The starting design is an antibody Fv, a heavy and a light variable domain, and the predictions give it no settled place on its target. That target is pyruvate kinase from Haemophilus, though the sequence used may cover only one domain.

Target sequence: MPKQPELQEKIEAIKEELVLSKDPKVLIKLGELEKDKSKAKKYFGDACDLRSQEGCDKYREINQKQDTNK

Starting design: VH: EVQLVQSGAEVKKPGSSVKVSCKASGYTFTDSLISWVRQAPGQGLEWMGVINPEDGETNYAQKFQGRVTITADESTSTAYMELSSLRSEDTAVYYCARHYGDDPTRFDYWGQGTLVTVSS VL: NFMLTQPHSVSESPGKTVTISCTRSSGSNFGYFVQWYQQRPGSAPTTVIYEGDQRPSGVPDRFSGSIDSSSNSASLTISGLKTEDEADYYCQSYKHAASISVFGGGTKLTVL

Predicted structure:
Amino acid sequence: MPKQPELQEKIEAIKEELVLSKDPKVLIKLGELEKDKSKAKKYFGDACDLRSQEGCDKYREINQKQDTNK
Amino acid sequence: EVQLVQSGAEVKKPGSSVKVSCKASGYTFTDSLISWVRQAPGQGLEWMGVINPEDGETNYAQKFQGRVTITADESTSTAYMELSSLRSEDTAVYYCARHYGDDPTRFDYWGQGTLVTVSS
Amino acid sequence: NFMLTQPHSVSESPGKTVTISCTRSSGSNFGYFVQWYQQRPGSAPTTVIYEGDQRPSGVPDRFSGSIDSSSNSASLTISGLKTEDEADYYCQSYKHAASISVFGGGTKLTVL
């Protein structure tokens, strides 16, 4: 079995390759699977930059759930 | 209440460096990103860069890449911006600005600003 | 790289309505990534609109924001103008791919 650090490196390399596809649907899936809110928002923002309205909406949805100080 | 208190005004000569501090209070320092934004006299706002105090990760505007260094000291809840190789056009008010948590897209609180004057 | 273009100045009488535009140069749409900051003379900026149309607590409801995707522009609208609204106003946006913030050139609002 590969050690956990080696597996994590492979996962990150695959994510980087998927980002390079510049496909907003792929980016949205990456965001939906991501547990880290900051990384999820980045994927959705990248999709938004690529003219995906869904990406823009998903980004805002995460921010509004976090906006408890206002 | 959130406060960002910056160091005092500085007068510098061309070719030197300046380091401005920004002491944060009223929140958990590592929970929010901090940007530096400058404003030359009579001019608009110009974003310089950002730091995540939790891990020290930075990103800089290309105009300042190589001259700006942004750091954070978690133990004192203080962010720093150092600008090197100063020129007269670097004369500006320098602001630190807190982001809304880890959201890189928007700022919610600003320091009072630090005037840096670069003159021969 | 994109730029945000604002009118240099706008003016209007107390009690009237003013709209300040912010136009993104060609490229991707704004989405919701537009903030508006008010800067009174000698003061640091403060947020009056975030995420295109959201108002922070404490900001009067006469401040509103909107985004028009067809013209790739955002607007700050201030109704019921008061003399205290006289300030510089900056739009700001973010490019996720480059991880950079961009400010508009600013608009001086004069309340006559």

Nothing here is measured: the structures are computed, and every binding outcome is inferred from them. Binder residues are labelled heavy or light and numbered sequentially along each chain, not by an antibody scheme. Each variant is built on the working design, the best one so far, and compared with it.

Relative to the starting design, light K95L is predicted to bind about the same. The swap replaces a positive lysine in CDR-L3 with a hydrophobic leucine. Neither version docks reliably, so there are no contacts to compare, and the lysine stays.

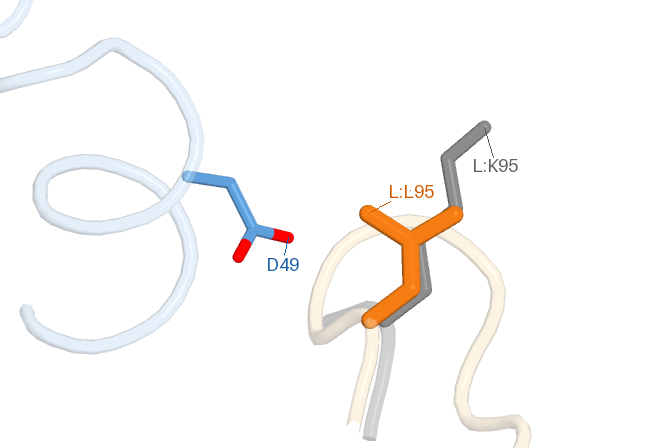
Light K95L with target D49, showing the old side chain in gray, the new one in orange and the target residue in blue. In every panel, a dashed line is a polar contact in that particular model; only those that persist from model to model count as bonds in the text.

What light Y32E with light F33I does to predicted binding is reduce it. Adjacent aromatic rings in CDR-L1 give way to an acid and a branched aliphatic group. Losing those broad, flat surfaces may be the cost, but the binder's placement is uncertain and the blame cannot be divided. Both swaps are dropped.

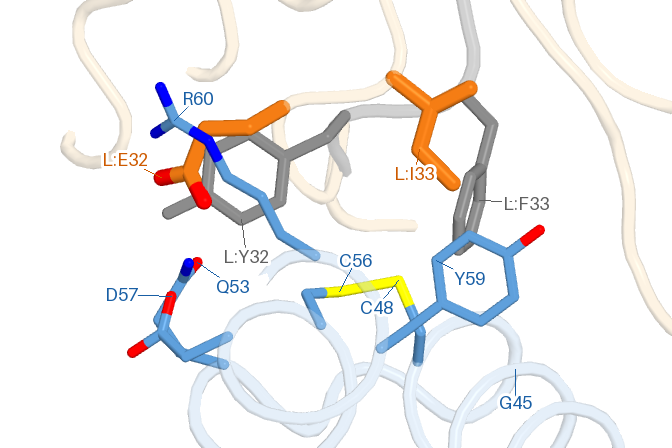
Light Y32E and F33I with target residues including C48, C56, D57, Y59 and R60.

Introduced into CDR-H3, heavy T105Y leaves the predicted affinity about where it was. Tyrosine keeps threonine's hydroxyl function and adds a large ring. The extra bulk brings no well-defined interface, and the swap is not kept.

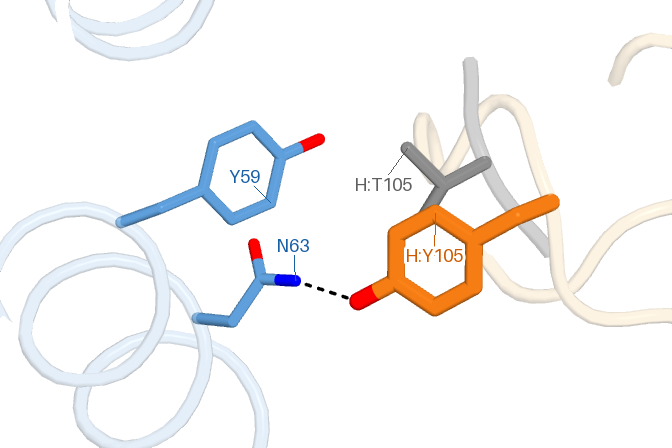
Heavy T105Y with target Y59 and N63.

Earlier in the same loop, heavy Y100P leaves modelled binding essentially as is. Proline removes the aromatic ring and restricts the backbone, so the indifference suggests that this tyrosine contributes little while the binder is still unsettled. The working design does not change.

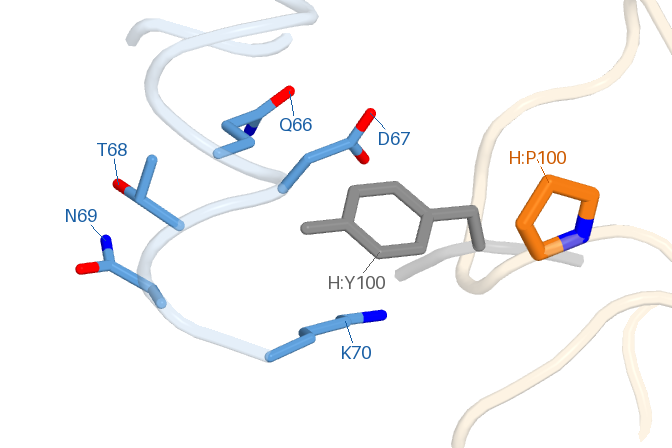
Heavy Y100P with the target stretch from Q66 to K70.

The predicted effect of heavy Y100D is neutral too. A short, negative aspartate has little in common with tyrosine or proline, yet the designs fare alike, and none finds a dependable orientation. The tyrosine remains.

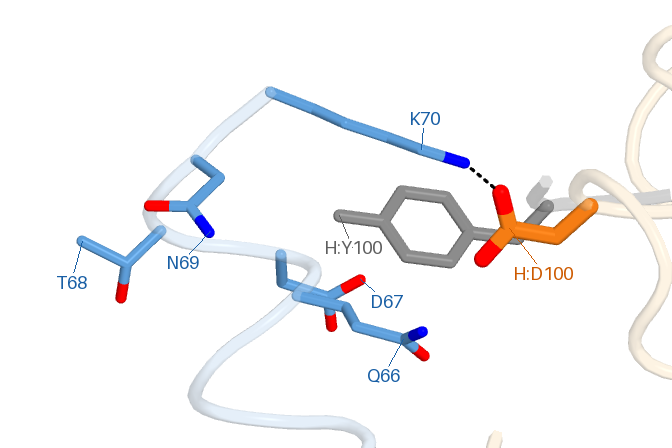
Heavy Y100D with target Q66, D67, T68, N69 and K70.

Relative to the working design, light Y32N is predicted to bind worse. Here the CDR-L1 tyrosine is changed alone, to a small amide that can still form hydrogen bonds. No trustworthy contacts explain the loss, but it suggests that polarity cannot stand in for the ring's size and shape. The swap is discarded.

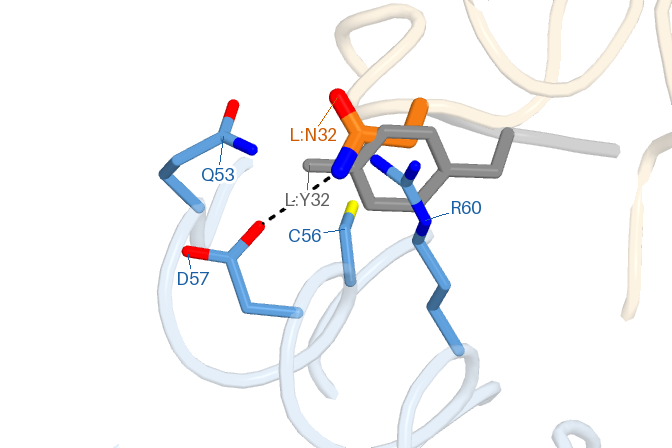
Light Y32N with target Q53, C56, D57 and R60.

What heavy D103S with light F33D is expected to do to binding is weaken it. CDR-H3 loses a negative charge, while CDR-L1 gains one in place of a hydrophobic ring. Either could be responsible, and the uncertain docking cannot tell us which. Neither is carried forward.

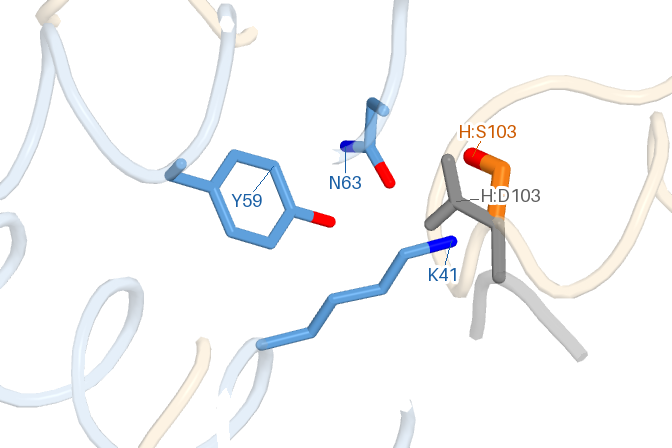
Heavy D103S with target K41, Y59 and N63.

Introduced into the binder, light Y32R gives a lower predicted affinity. Arginine is long and positive where asparagine is short and neutral, yet both fall behind tyrosine. There is still no clear interface to inspect, but the simplest inference is that the tyrosine itself is missed, and it stays.

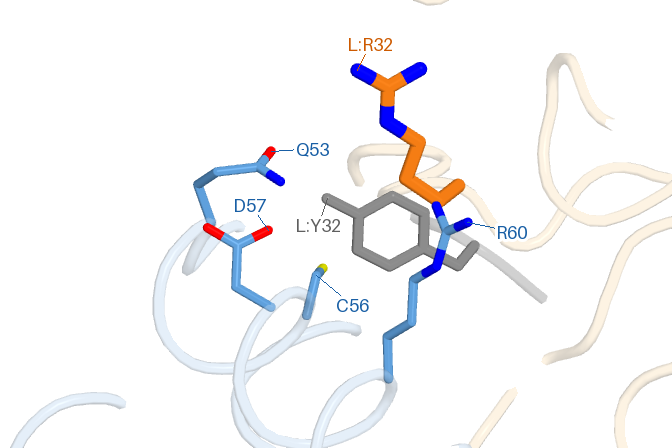
Light Y32R with target Q53, C56, D57 and R60.

In CDR-H3, heavy G101N with heavy P104I strengthens predicted binding, and the binder now takes up a definite position. The new residues do little there directly: heavy N101 has no consistent partner on the target, and heavy I104 only grazes target Y59. Glycine is the most flexible residue and proline the most constrained, so replacing them may reshape the loop, though neither swap can be credited alone. Both enter the working design.

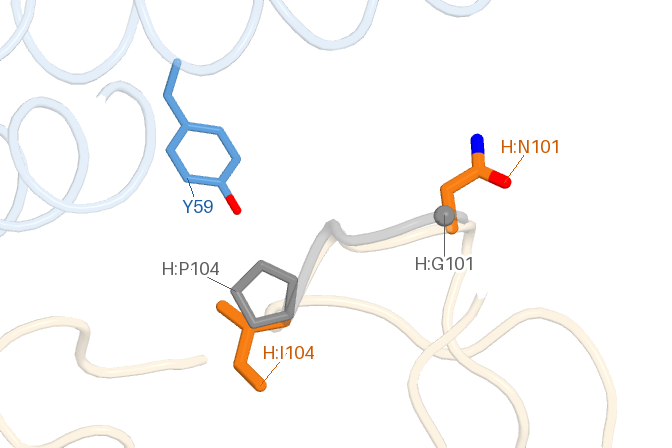
Heavy G101N and P104I with target Y59.

The computed effect of heavy Y100H with heavy I104P is favorable. Heavy Y100 lies against target D67 and hydrogen-bonds to it, whereas the smaller histidine just brushes target K70. The restored proline, like the isoleucine, only skims target Y59.

Contacts also shift around the swaps. Heavy D102 gives up a hydrogen bond to target S38 and a salt bridge to target K41, and instead makes a backbone hydrogen bond to that lysine and rests against target Q66. Heavy D103 gains contact with target N63, while light G27 loses a backbone hydrogen bond to target R51. These mixed changes do not clearly explain the gain, although the loop may be better seated. Both swaps are kept, so the working design now differs from the start by heavy Y100H and G101N.

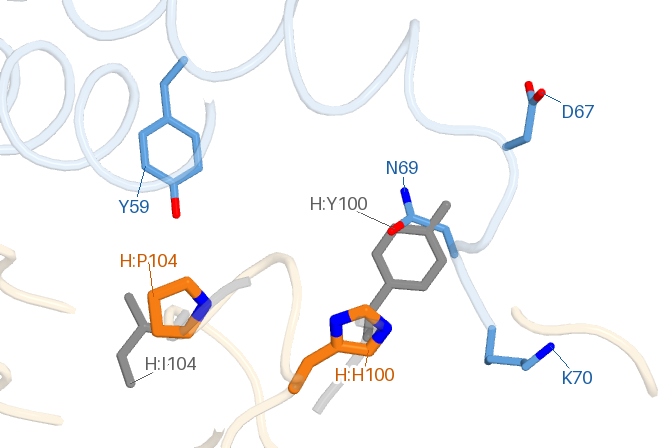
Heavy Y100H and I104P with target Y59, D67, N69 and K70.

Relative to this working design, light Y32Q with light H96R is expected to bind far worse. Light Y32 lies across target C56, D57 and R60 and hydrogen-bonds to the aspartate, which suggests why replacing it was costly earlier. Light H96, in CDR-L3, nestles against target G45, D49 and Y59, with backbone hydrogen bonds to target K42 and D49. With both rings exchanged for flexible side chains, the binder loses its defined position. Glutamine may cover too little surface, or arginine may be too long for the histidine's niche. Neither is kept.

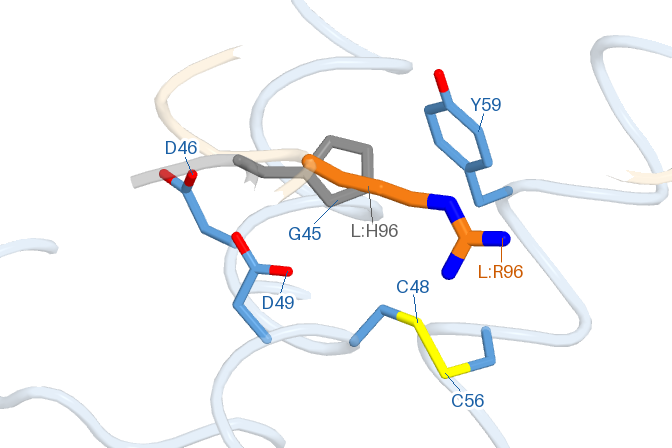
Light H96R with target residues including G45, D49 and Y59.

What heavy P104K does to predicted binding is reduce it sharply. The proline has only a glancing contact with target Y59, yet with lysine there the binder no longer docks reliably, so lost contact hardly explains the result. Isoleucine at this site was compatible with a defined complex, so proline is not strictly required. Lysine's charge or its long, mobile chain may be the problem. The proline stays.

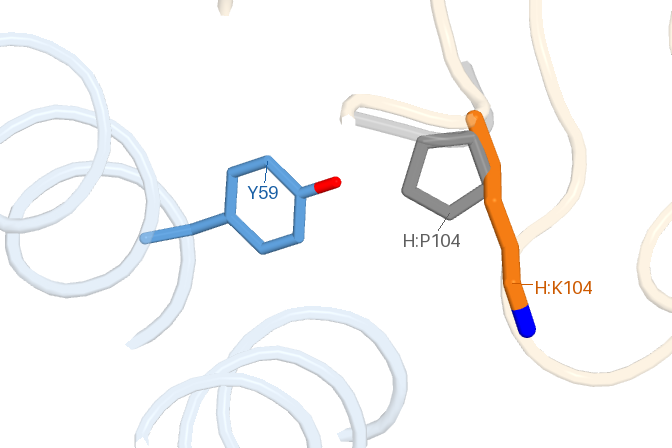
Heavy P104K with target Y59.

Introduced into CDR-L3, light A97L gives a greatly improved predicted affinity. Alanine offers only a backbone hydrogen bond to target D49. Leucine keeps that bond, adds a backbone hydrogen bond to target D46, and fits against target D46, D49 and L50. These residues lie about a helical turn apart, and the likely benefit is that the binder's leucine covers both the target's leucine and the carbon portions of the aspartates. Heavy T105 loses its contact with target Y59, evidently an affordable price. The swap joins the working design.

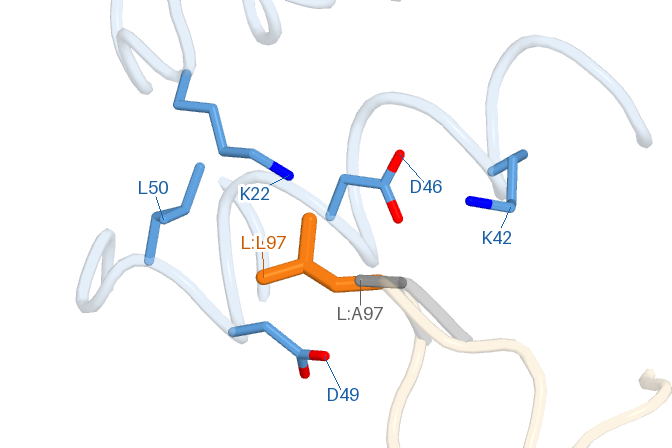
Light A97L with target K22, K42, D46, D49 and L50.

At the same position, light L97R weakens modelled binding. Arginine might seem a natural partner for target D46 and D49, but it forms no salt bridge with them. The backbone hydrogen bonds persist and extend to target K42, while the leucine's snug fit disappears and the new positive charge lands near target K22. Heavy D102 and D103 also lose their packing against target Q66 and Y59, respectively. Nonpolar coverage appears to matter more here than extra hydrogen bonding, and the leucine stays.

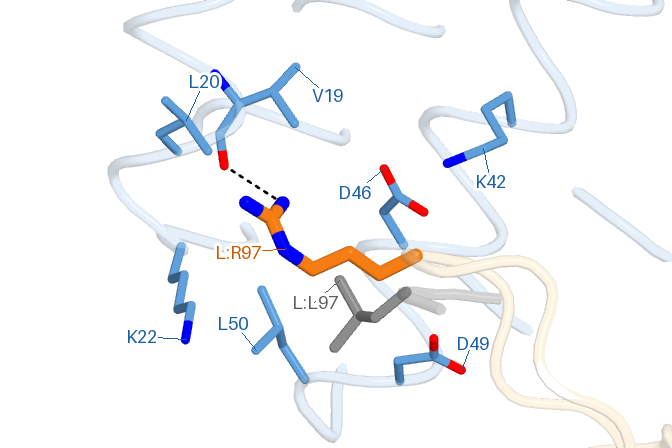
Light L97R with target residues including K22, K42, D46, D49 and L50.

The predicted effect of heavy D102K with light E51P is strongly detrimental. Light E51, in CDR-L2, holds target R60 through a salt bridge and a backbone hydrogen bond, and both touches and hydrogen-bonds to target N63. Proline removes the acid and constrains the backbone. Meanwhile, the swap at heavy D102 puts a positive charge on a residue that meets target K41 and Q66, where the lysines could repel each other. Either change could account for the binder losing its settled placement, and both are dropped.

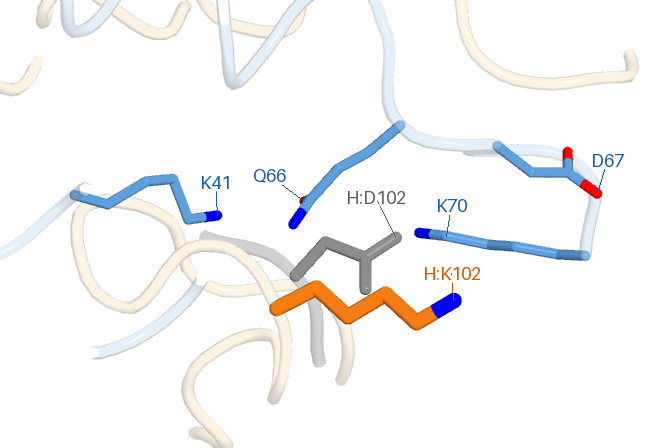
Heavy D102K with target K41, Q66, D67 and K70.

Relative to the working design, light Y32P with light K95L is predicted to bind far worse. The proline still reaches target C56 but loses the tyrosine's hold on target D57 and R60, including the hydrogen bond. Light L95 sits more closely against target D49 than the lysine did, and light H96 gains contact with target D46, without making up the difference. Light K95L alone was neutral in the starting design, so the lost tyrosine is the likelier cause, though the background has since changed. Neither swap is kept.

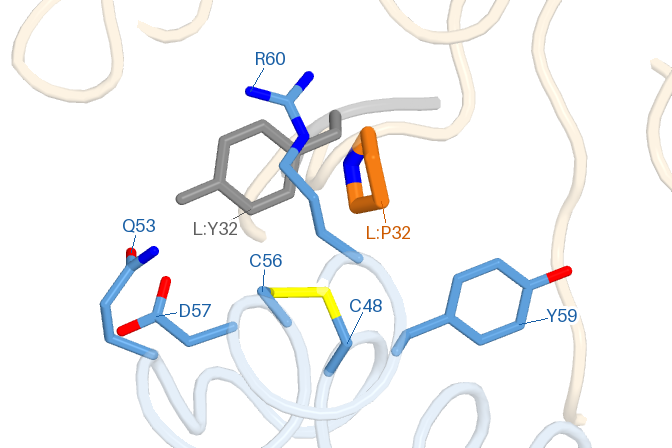
Light Y32P with target residues including C56, D57 and R60.

What light Y32E with light Q54W does to computed binding is reduce it greatly. The glutamate touches target R60 without forming a salt bridge, and the contacts with target C56 and D57 are gone. In CDR-L2, light Q54 scarcely reaches target R60, whereas tryptophan spreads along the end of the target chain, from D67 to K70. Heavy D103 also loses its packing against target Y59. The swaps cannot be separated, but the added surface at the chain's end does not rescue the pair, and the working design stands.

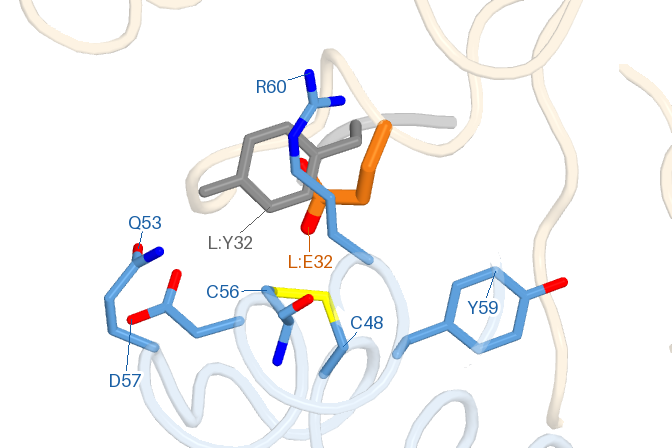
Light Y32E with target residues including C56, D57, Y59 and R60.

The best design overall carries heavy Y100H, heavy G101N and light A97L. It is predicted to bind far better than the start, with a confidently modelled interface.

Final design: VH: EVQLVQSGAEVKKPGSSVKVSCKASGYTFTDSLISWVRQAPGQGLEWMGVINPEDGETNYAQKFQGRVTITADESTSTAYMELSSLRSEDTAVYYCARHHNDDPTRFDYWGQGTLVTVSS VL: NFMLTQPHSVSESPGKTVTISCTRSSGSNFGYFVQWYQQRPGSAPTTVIYEGDQRPSGVPDRFSGSIDSSSNSASLTISGLKTEDEADYYCQSYKHLASISVFGGGTKLTVL

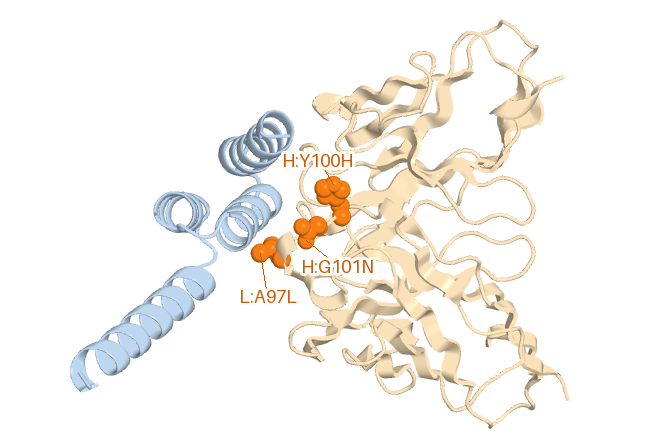
The whole final complex, with the target in pale blue, the binder in pale orange and the side chains that differ from the start as orange spheres.

The predictions favor a binder that covers the target's helical surface from about K41 to Q66, with the light chain doing much of the work. The clearest preferences are a tyrosine at light 32, spanning target C56, D57 and R60, and a leucine at light 97, covering target D46, D49 and L50. Light F33 sets its ring against target C48 and Y59, and light H96 fits by target G45, D49 and Y59, although these rings were only replaced in paired swaps.

Polar contacts surround this packing. Acids at light 51 and 53 form salt bridges with target R60, and light S28 hydrogen-bonds to the backbone of target D49. In CDR-H3, heavy D103 hydrogen-bonds to target Y59 and N63, and heavy D102 meets target K41 and Q66. Their neighbors, heavy H100, N101 and P104, touch little or nothing and may matter through the shape of the loop.

The predictions argue against replacing light Y32, against arginine at light 97 and against lysine at heavy 104. With less certainty, they also favor leaving the other interface rings and acids in place. Despite the target's many aspartates, every variant that introduces a lysine or arginine is predicted to bind worse, perhaps because basic residues lie among those acids. What this surface appears to reward is close-fitting rings and a well-placed leucine, with acids positioned to meet target R60.